Engineer: What surface does this minibinder cover on its target, a putative bacterial transcriptional regulator?

The target sequence is MNHPKGRWRAEMPKRRDTVEQDNDDKPVAAERLIFAKNFRKARIAAKLSQRDVRDKTGFAQSWVSEIETGKMAITIDNMAKLAHCVDVPLWQLLVPS

The starting binder is SSGLSDEELDDFFLRLFRAMPLVYLRIKRIAEAASGGSGSSSAKKIIRIAEKGMNAIEKAALKALKELKKANQ

Computed backbone of the complex, before any changes:
Amino acid sequence: MNHPKGRWRAEMPKRRDTVEQDNDDKPVAAERLIFAKNFRKARIAAKLSQRDVRDKTGFAQSWVSEIETGKMAITIDNMAKLAHCVDVPLWQLLVPS
Amino acid sequence: SSGLSDEELDDFFLRLFRAMPLVYLRIKRIAEAASGGSGSSSAKKIIRIAEKGMNAIEKAALKALKELKKANQ
């Protein structure tokens, strides 16, 4: 990737509570919220709009917007594609903030 | 034929990826203490080695996850 050094990097965060809605969806929901928040930060740090993400990945801009709310299910495979788009390893995007 | 669904596999691997920053941070702190503080060239080299190791583990884990999901297809 040709991004400059000093793009967004994970920091050791203060623990945050996660909103739980359904018993069977809780573990995926927590990681979705963590990913959504960190991906949004990384995208902004990379100076990419949601439409720029669409142009780089093929994901619809509306889908990217919904992912950034943390309320939409997303597979690891798609998380990895989004992480690649912003030049941040997926493991860094999964640090709780 | 499989014991874990794609969703269960994602959950397991996400928990793995979420744990990796703690390992990385511990290595970083040790490197800084052993090399005379943050910003030393020795500490930066060791931290880069650790970061590359974390990235390699992630890549291997994603590959393994894809192979496991093939069994569900």

Analyst: It covers a largely hydrophobic patch that includes Ile76, Met79, Leu90, Trp91, Leu94 and Val95, flanked by acidic Glu31 and Asp77. Two binder helices lie against it. All structures and outcomes here are computed, and none of these binders has been made or measured.

Engineer: Each round makes a replacement in the parent sequence, the best design so far. How does K69H do?

Analyst: It scores below the parent sequence. Lys69, on the binder's second helix, forms a salt bridge with target Asp77, whereas histidine finds no lasting partner. Being shorter and mostly neutral, it probably cannot maintain that pairing. Lysine stays.

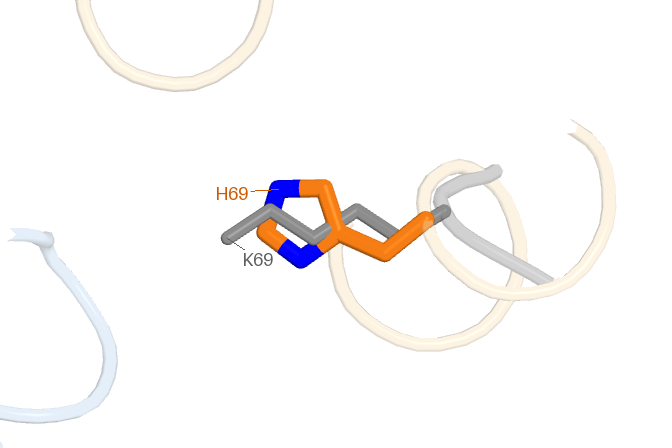
K69H is shown with the old side chain gray and the new one orange; target residues, blue in other close-ups, are too distant to be drawn. Throughout, dashed lines are the polar contacts of just the one model drawn; the text goes by what most predictions agree on, which may be fewer bonds.

Engineer: What about L65M, a turn earlier?

Analyst: The two score about level, so leucine remains. Either hydrophobic side chain rests on target Ile76. Elsewhere, binder Asp10 loses its hydrogen bond to that residue's backbone and other contacts shift, at no evident net cost.

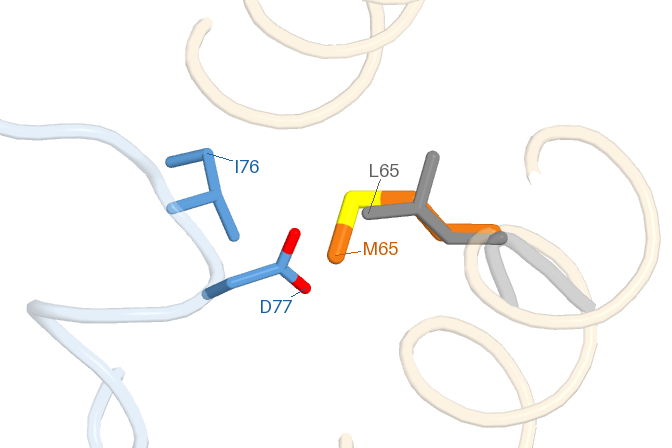
L65M is shown beside target Ile76 and Asp77.

Engineer: E7K reverses a charge on the first helix. What happens?

Analyst: There is little change, and it is not adopted. Neither glutamate nor lysine consistently touches the target, which may be why the charge matters so little.

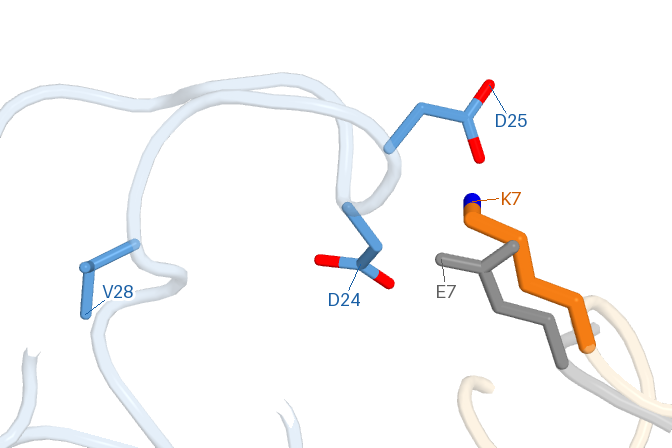
E7K appears with target Asp24, Asp25 and Val28.

Engineer: And R18F, farther along that helix?

Analyst: That scores above the parent sequence and is carried forward. Binder Arg18 has a salt bridge with target Glu31. Phenylalanine gives that up but still lies against Glu31 and also reaches target Ile34 and Leu94, suggesting that this spot favors nonpolar coverage over a charge pair. Among other shifts, binder Leu25 meets target Val95 and binder Glu51 meets target Trp91, while binder Asp10 lets go of target Ile76.

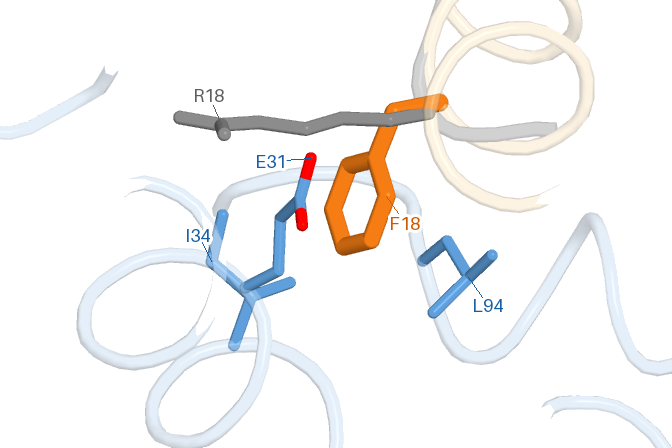
R18F is shown with target Glu31, Ile34 and Leu94.

Engineer: With that in place, how does L14M fare?

Analyst: It scores higher and joins the parent sequence. By this stage, Leu14 on the binder's first helix rests only on target Met79, while methionine spans both Met79 and Ile76. Its longer, flexible chain plausibly fits this hydrophobic surface more closely. Binder Asp10 also recovers its hydrogen bond to the Ile76 backbone, which may contribute.

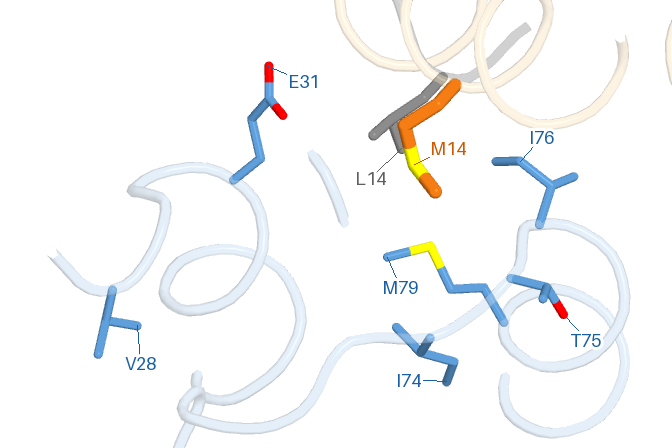
L14M sits among target residues including Glu31, Ile76 and Met79.

Engineer: What does F13Q do next door?

Analyst: The variant scores below the parent sequence and is dropped. Binder Phe13 only grazes target Ile76, and glutamine actually makes fuller contact. However, despite some gains elsewhere, binder Asp10 loses its hydrogen bond and its contact with target Thr75, and binder Met20 leaves target Trp91. Those losses, or a polar amide against a nonpolar side chain, may be responsible.

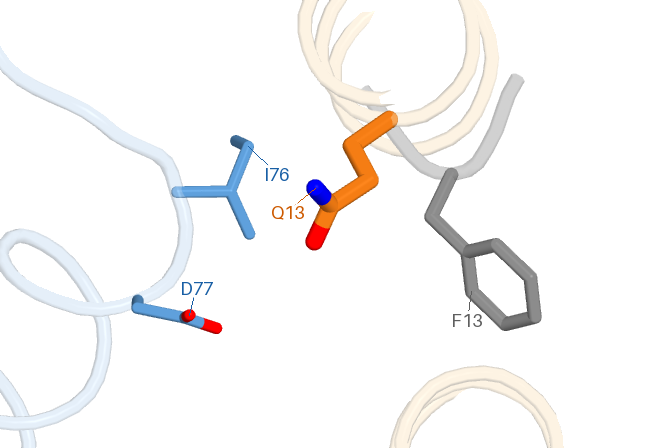
F13Q is drawn beside target Ile76 and Asp77.

Engineer: How about P21A, within the first helix?

Analyst: Alanine scores above proline and is kept. Both touch target Leu94 and Val95, so their own contacts do not explain the gain. Proline lacks the backbone NH that a helix uses for hydrogen bonding, and removing it may relieve strain. Nearby, binder Met14 gains target Glu31, and binder Phe18 trades target Leu94 for Pro96.

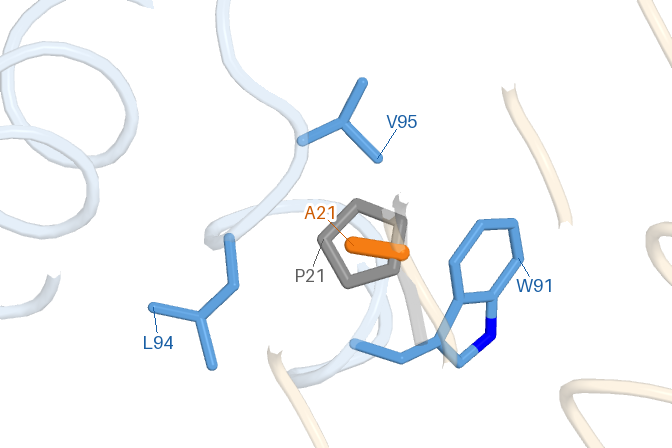
P21A appears with target Trp91, Leu94 and Val95.

Engineer: The parent sequence now carries R18F+L14M+P21A. What comes of D10R?

Analyst: It scores far below that. Asp10, on the binder's first helix, nestles against target Thr75 and Ile76 and hydrogen bonds to the Ile76 backbone. Arginine merely brushes those residues and Ile74. Although it removes a negative charge near target Asp77, its long side chain seems unsuited to this close backbone contact.

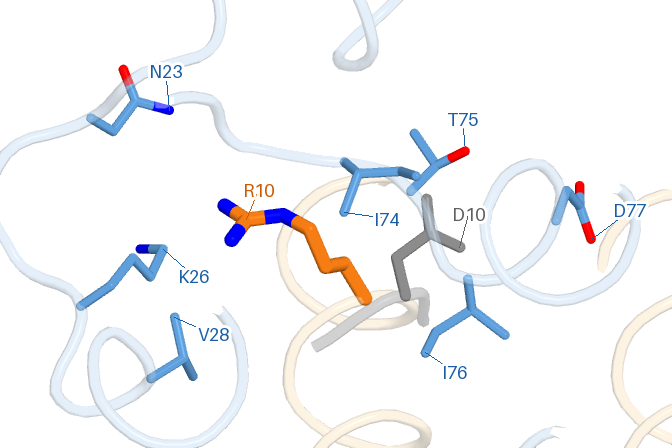
D10R is shown with target residues including Ile74, Thr75, Ile76 and Asp77.

Engineer: And D10N at the same position?

Analyst: This one scores on a par with the parent sequence, so aspartate stays. Asparagine retains the bond to the target's Ile76 backbone and the contact with Thr75. A short hydrogen-bonding side chain apparently suffices, and relieving the like-charge pairing with target Asp77 brings no clear benefit.

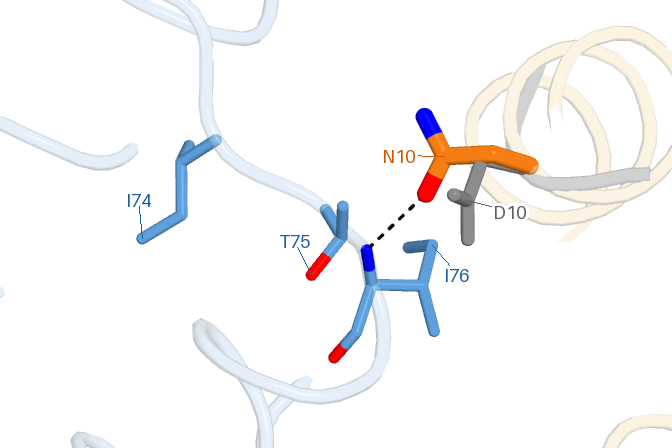
D10N lies beside target Ile74, Thr75 and Ile76.

Engineer: What is the effect of E51D on the second helix?

Analyst: It makes essentially no difference, and glutamate remains. Both acids lean on target Trp91, so this contact seems tolerant of a shorter side chain.

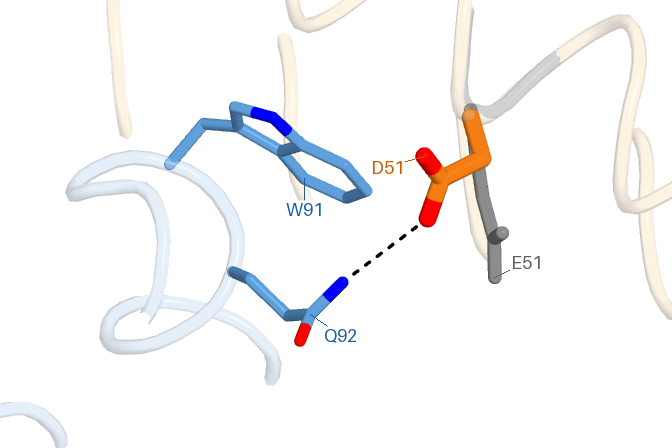
E51D is drawn with target Trp91 and Gln92.

Engineer: How does E58H compare, on the same helix?

Analyst: Histidine scores far below glutamate. Binder Glu58 lies against target Pro89, Leu90 and Trp91 and hydrogen bonds to the backbone of the latter two. They begin a helix, where free NH groups typically suit a carboxylate. Histidine keeps only a contact with Trp91, the binder shifts position, and binder Leu62 parts from target Ala80. Glutamate likely acts as an anchor, and it stays.

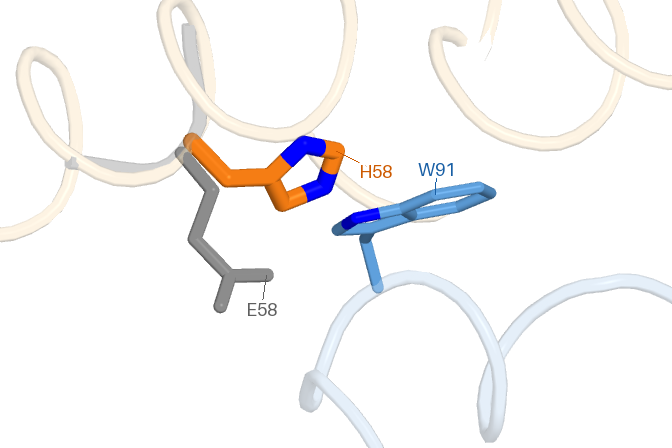
E58H appears beside target Trp91.

Engineer: Back on the first helix, what about R15L?

Analyst: It roughly ties with the parent sequence and is set aside. Arginine and leucine each just skim target Glu31, so the added hydrophobicity finds little to cover.

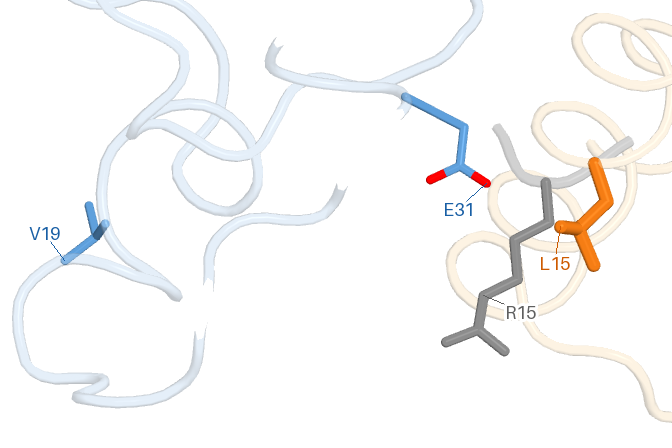
R15L is shown with target Val19 and Glu31.

Engineer: Where does L4Y land?

Analyst: It scores about level, leaving the parent sequence unchanged. Binder position 4 is in a loop near the start of the chain, where neither leucine nor tyrosine holds on to the target.

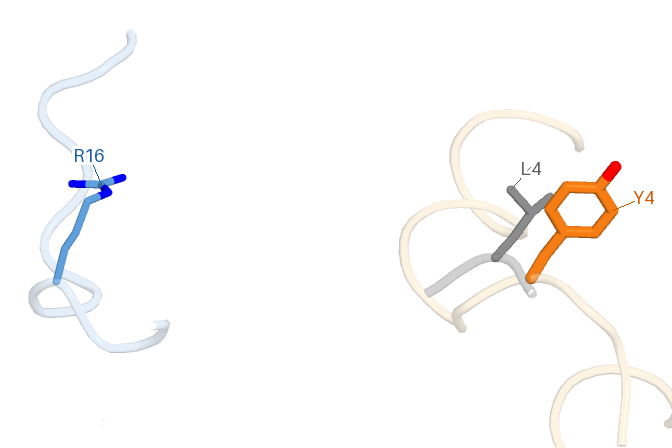
L4Y is drawn with target Arg16.

Engineer: What happens with R15S?

Analyst: Serine scores much like arginine, which stays. The faint contact with target Glu31 disappears, and binder Leu25 leaves target Val95. Taken with the leucine round, this suggests that binder position 15 contributes little.

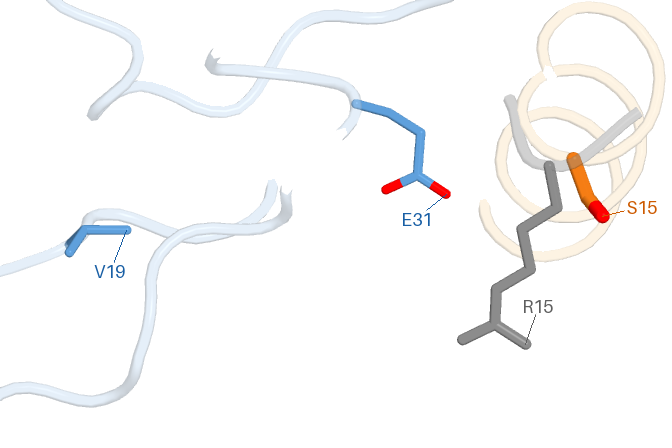
R15S appears with target Val19 and Glu31.

Engineer: How does A21I turn out?

Analyst: It scores neither clearly above nor below the parent sequence, so alanine is retained. Isoleucine keeps target Leu94 and Val95 and adds Trp91. Binder Phe17 and Phe18 both gain target Leu94, but the former loses Ile76 and Leu90 and the latter loses Pro96. The extra bulk appears to redistribute contacts without improving the fit.

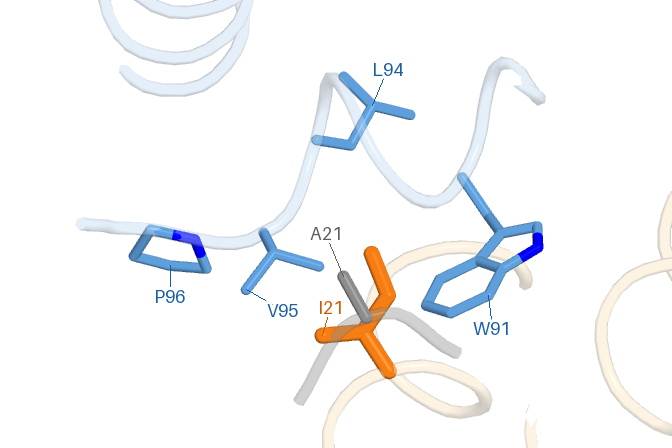
A21I sits among target Trp91, Leu94, Val95 and Pro96.

Engineer: And E58V?

Analyst: Valine scores below the parent sequence and is discarded. It touches target Trp91 but loses glutamate's contacts with Pro89 and Leu90, and its side chain cannot hydrogen bond. As with histidine, the missing bonds to the target backbone are the likely cause.

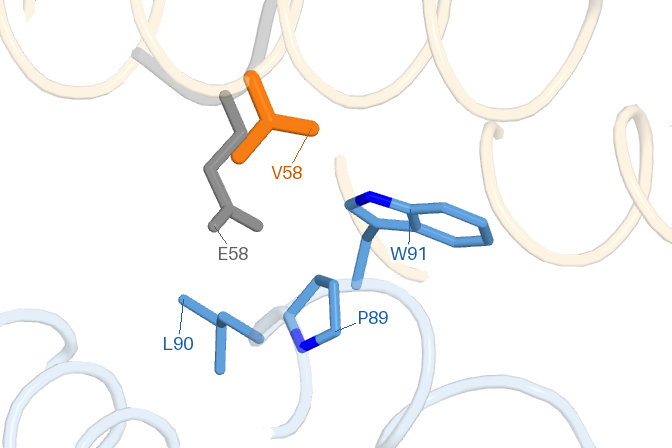
E58V is shown with target Pro89, Leu90 and Trp91.

Engineer: What does the M14Y round show?

Analyst: Tyrosine scores below methionine, which keeps its place. Both contact target Glu31, Ile76 and Met79, and tyrosine even adds hydrogen bonds to the backbone of target Glu31 and Arg32. Binder Asp10 no longer rests against target Ile76, but the contacts do not fully explain the drop. The rigid ring may simply fit less comfortably.

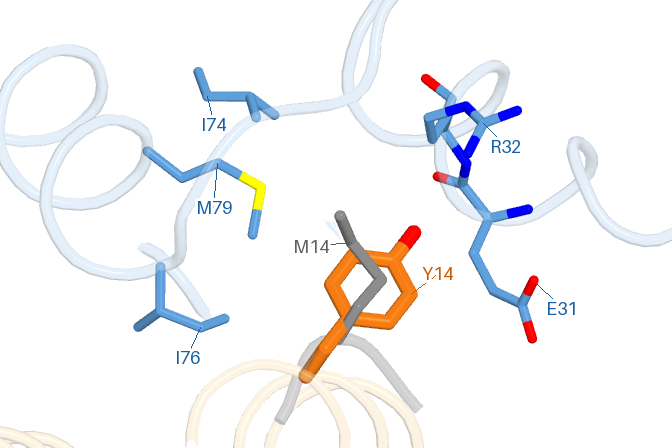
M14Y appears with target residues including Glu31, Arg32, Ile76 and Met79.

Engineer: How does D10L fare?

Analyst: It scores far below the parent sequence. Leucine still lies against target Thr75 and Ile76 but cannot make aspartate's bond to the Ile76 backbone. Aspartate and asparagine have that bond, while arginine and leucine lack it, so it probably matters in this parent sequence, even though earlier variants lose it without a net penalty.

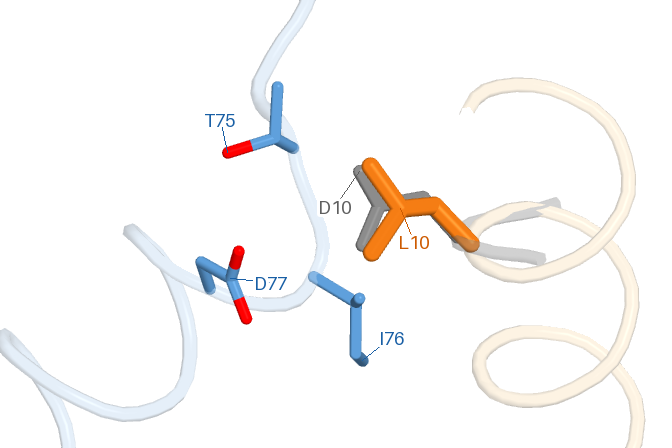
D10L is drawn beside target Thr75, Ile76 and Asp77.

Engineer: Which design is best overall?

Analyst: The one carrying L14M+R18F+P21A scores far above the start, with a confidently predicted interface.

Its sequence is SSGLSDEELDDFFMRLFFAMALVYLRIKRIAEAASGGSGSSSAKKIIRIAEKGMNAIEKAALKALKELKKANQ

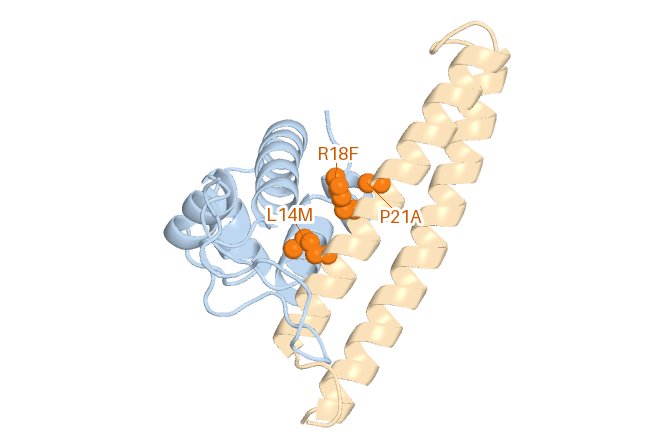
The final complex shows the target in pale blue and the binder in pale orange, with the L14M+R18F+P21A side chains as orange spheres.

Engineer: So what does this target want from a binder?

Analyst: The predictions favor a hydrophobic face held by well-placed polar anchors. On the binder, that means flexible methionine at 14 against target Ile76 and Met79, phenylalanine at 18 reaching target Ile34, and alanine or isoleucine at 21 over target Leu94 and Val95. Binder Phe17, Met20, Tyr24, Met54 and Asn55 surround target Trp91, though no round probes them individually.

The favored anchors are aspartate or asparagine at binder position 10 for the target's Ile76 backbone, glutamate at 58 for its Leu90 and Trp91 backbone, and lysine at 69 for its Asp77. The replacements tried at binder positions 4, 7, 15, 51 and 65 make little difference.

The predictions disfavor side chains that give up those anchoring bonds, along with proline at 21, glutamine at 13 and tyrosine at 14. As the last two show, a side chain that makes more contact does not necessarily improve predicted binding.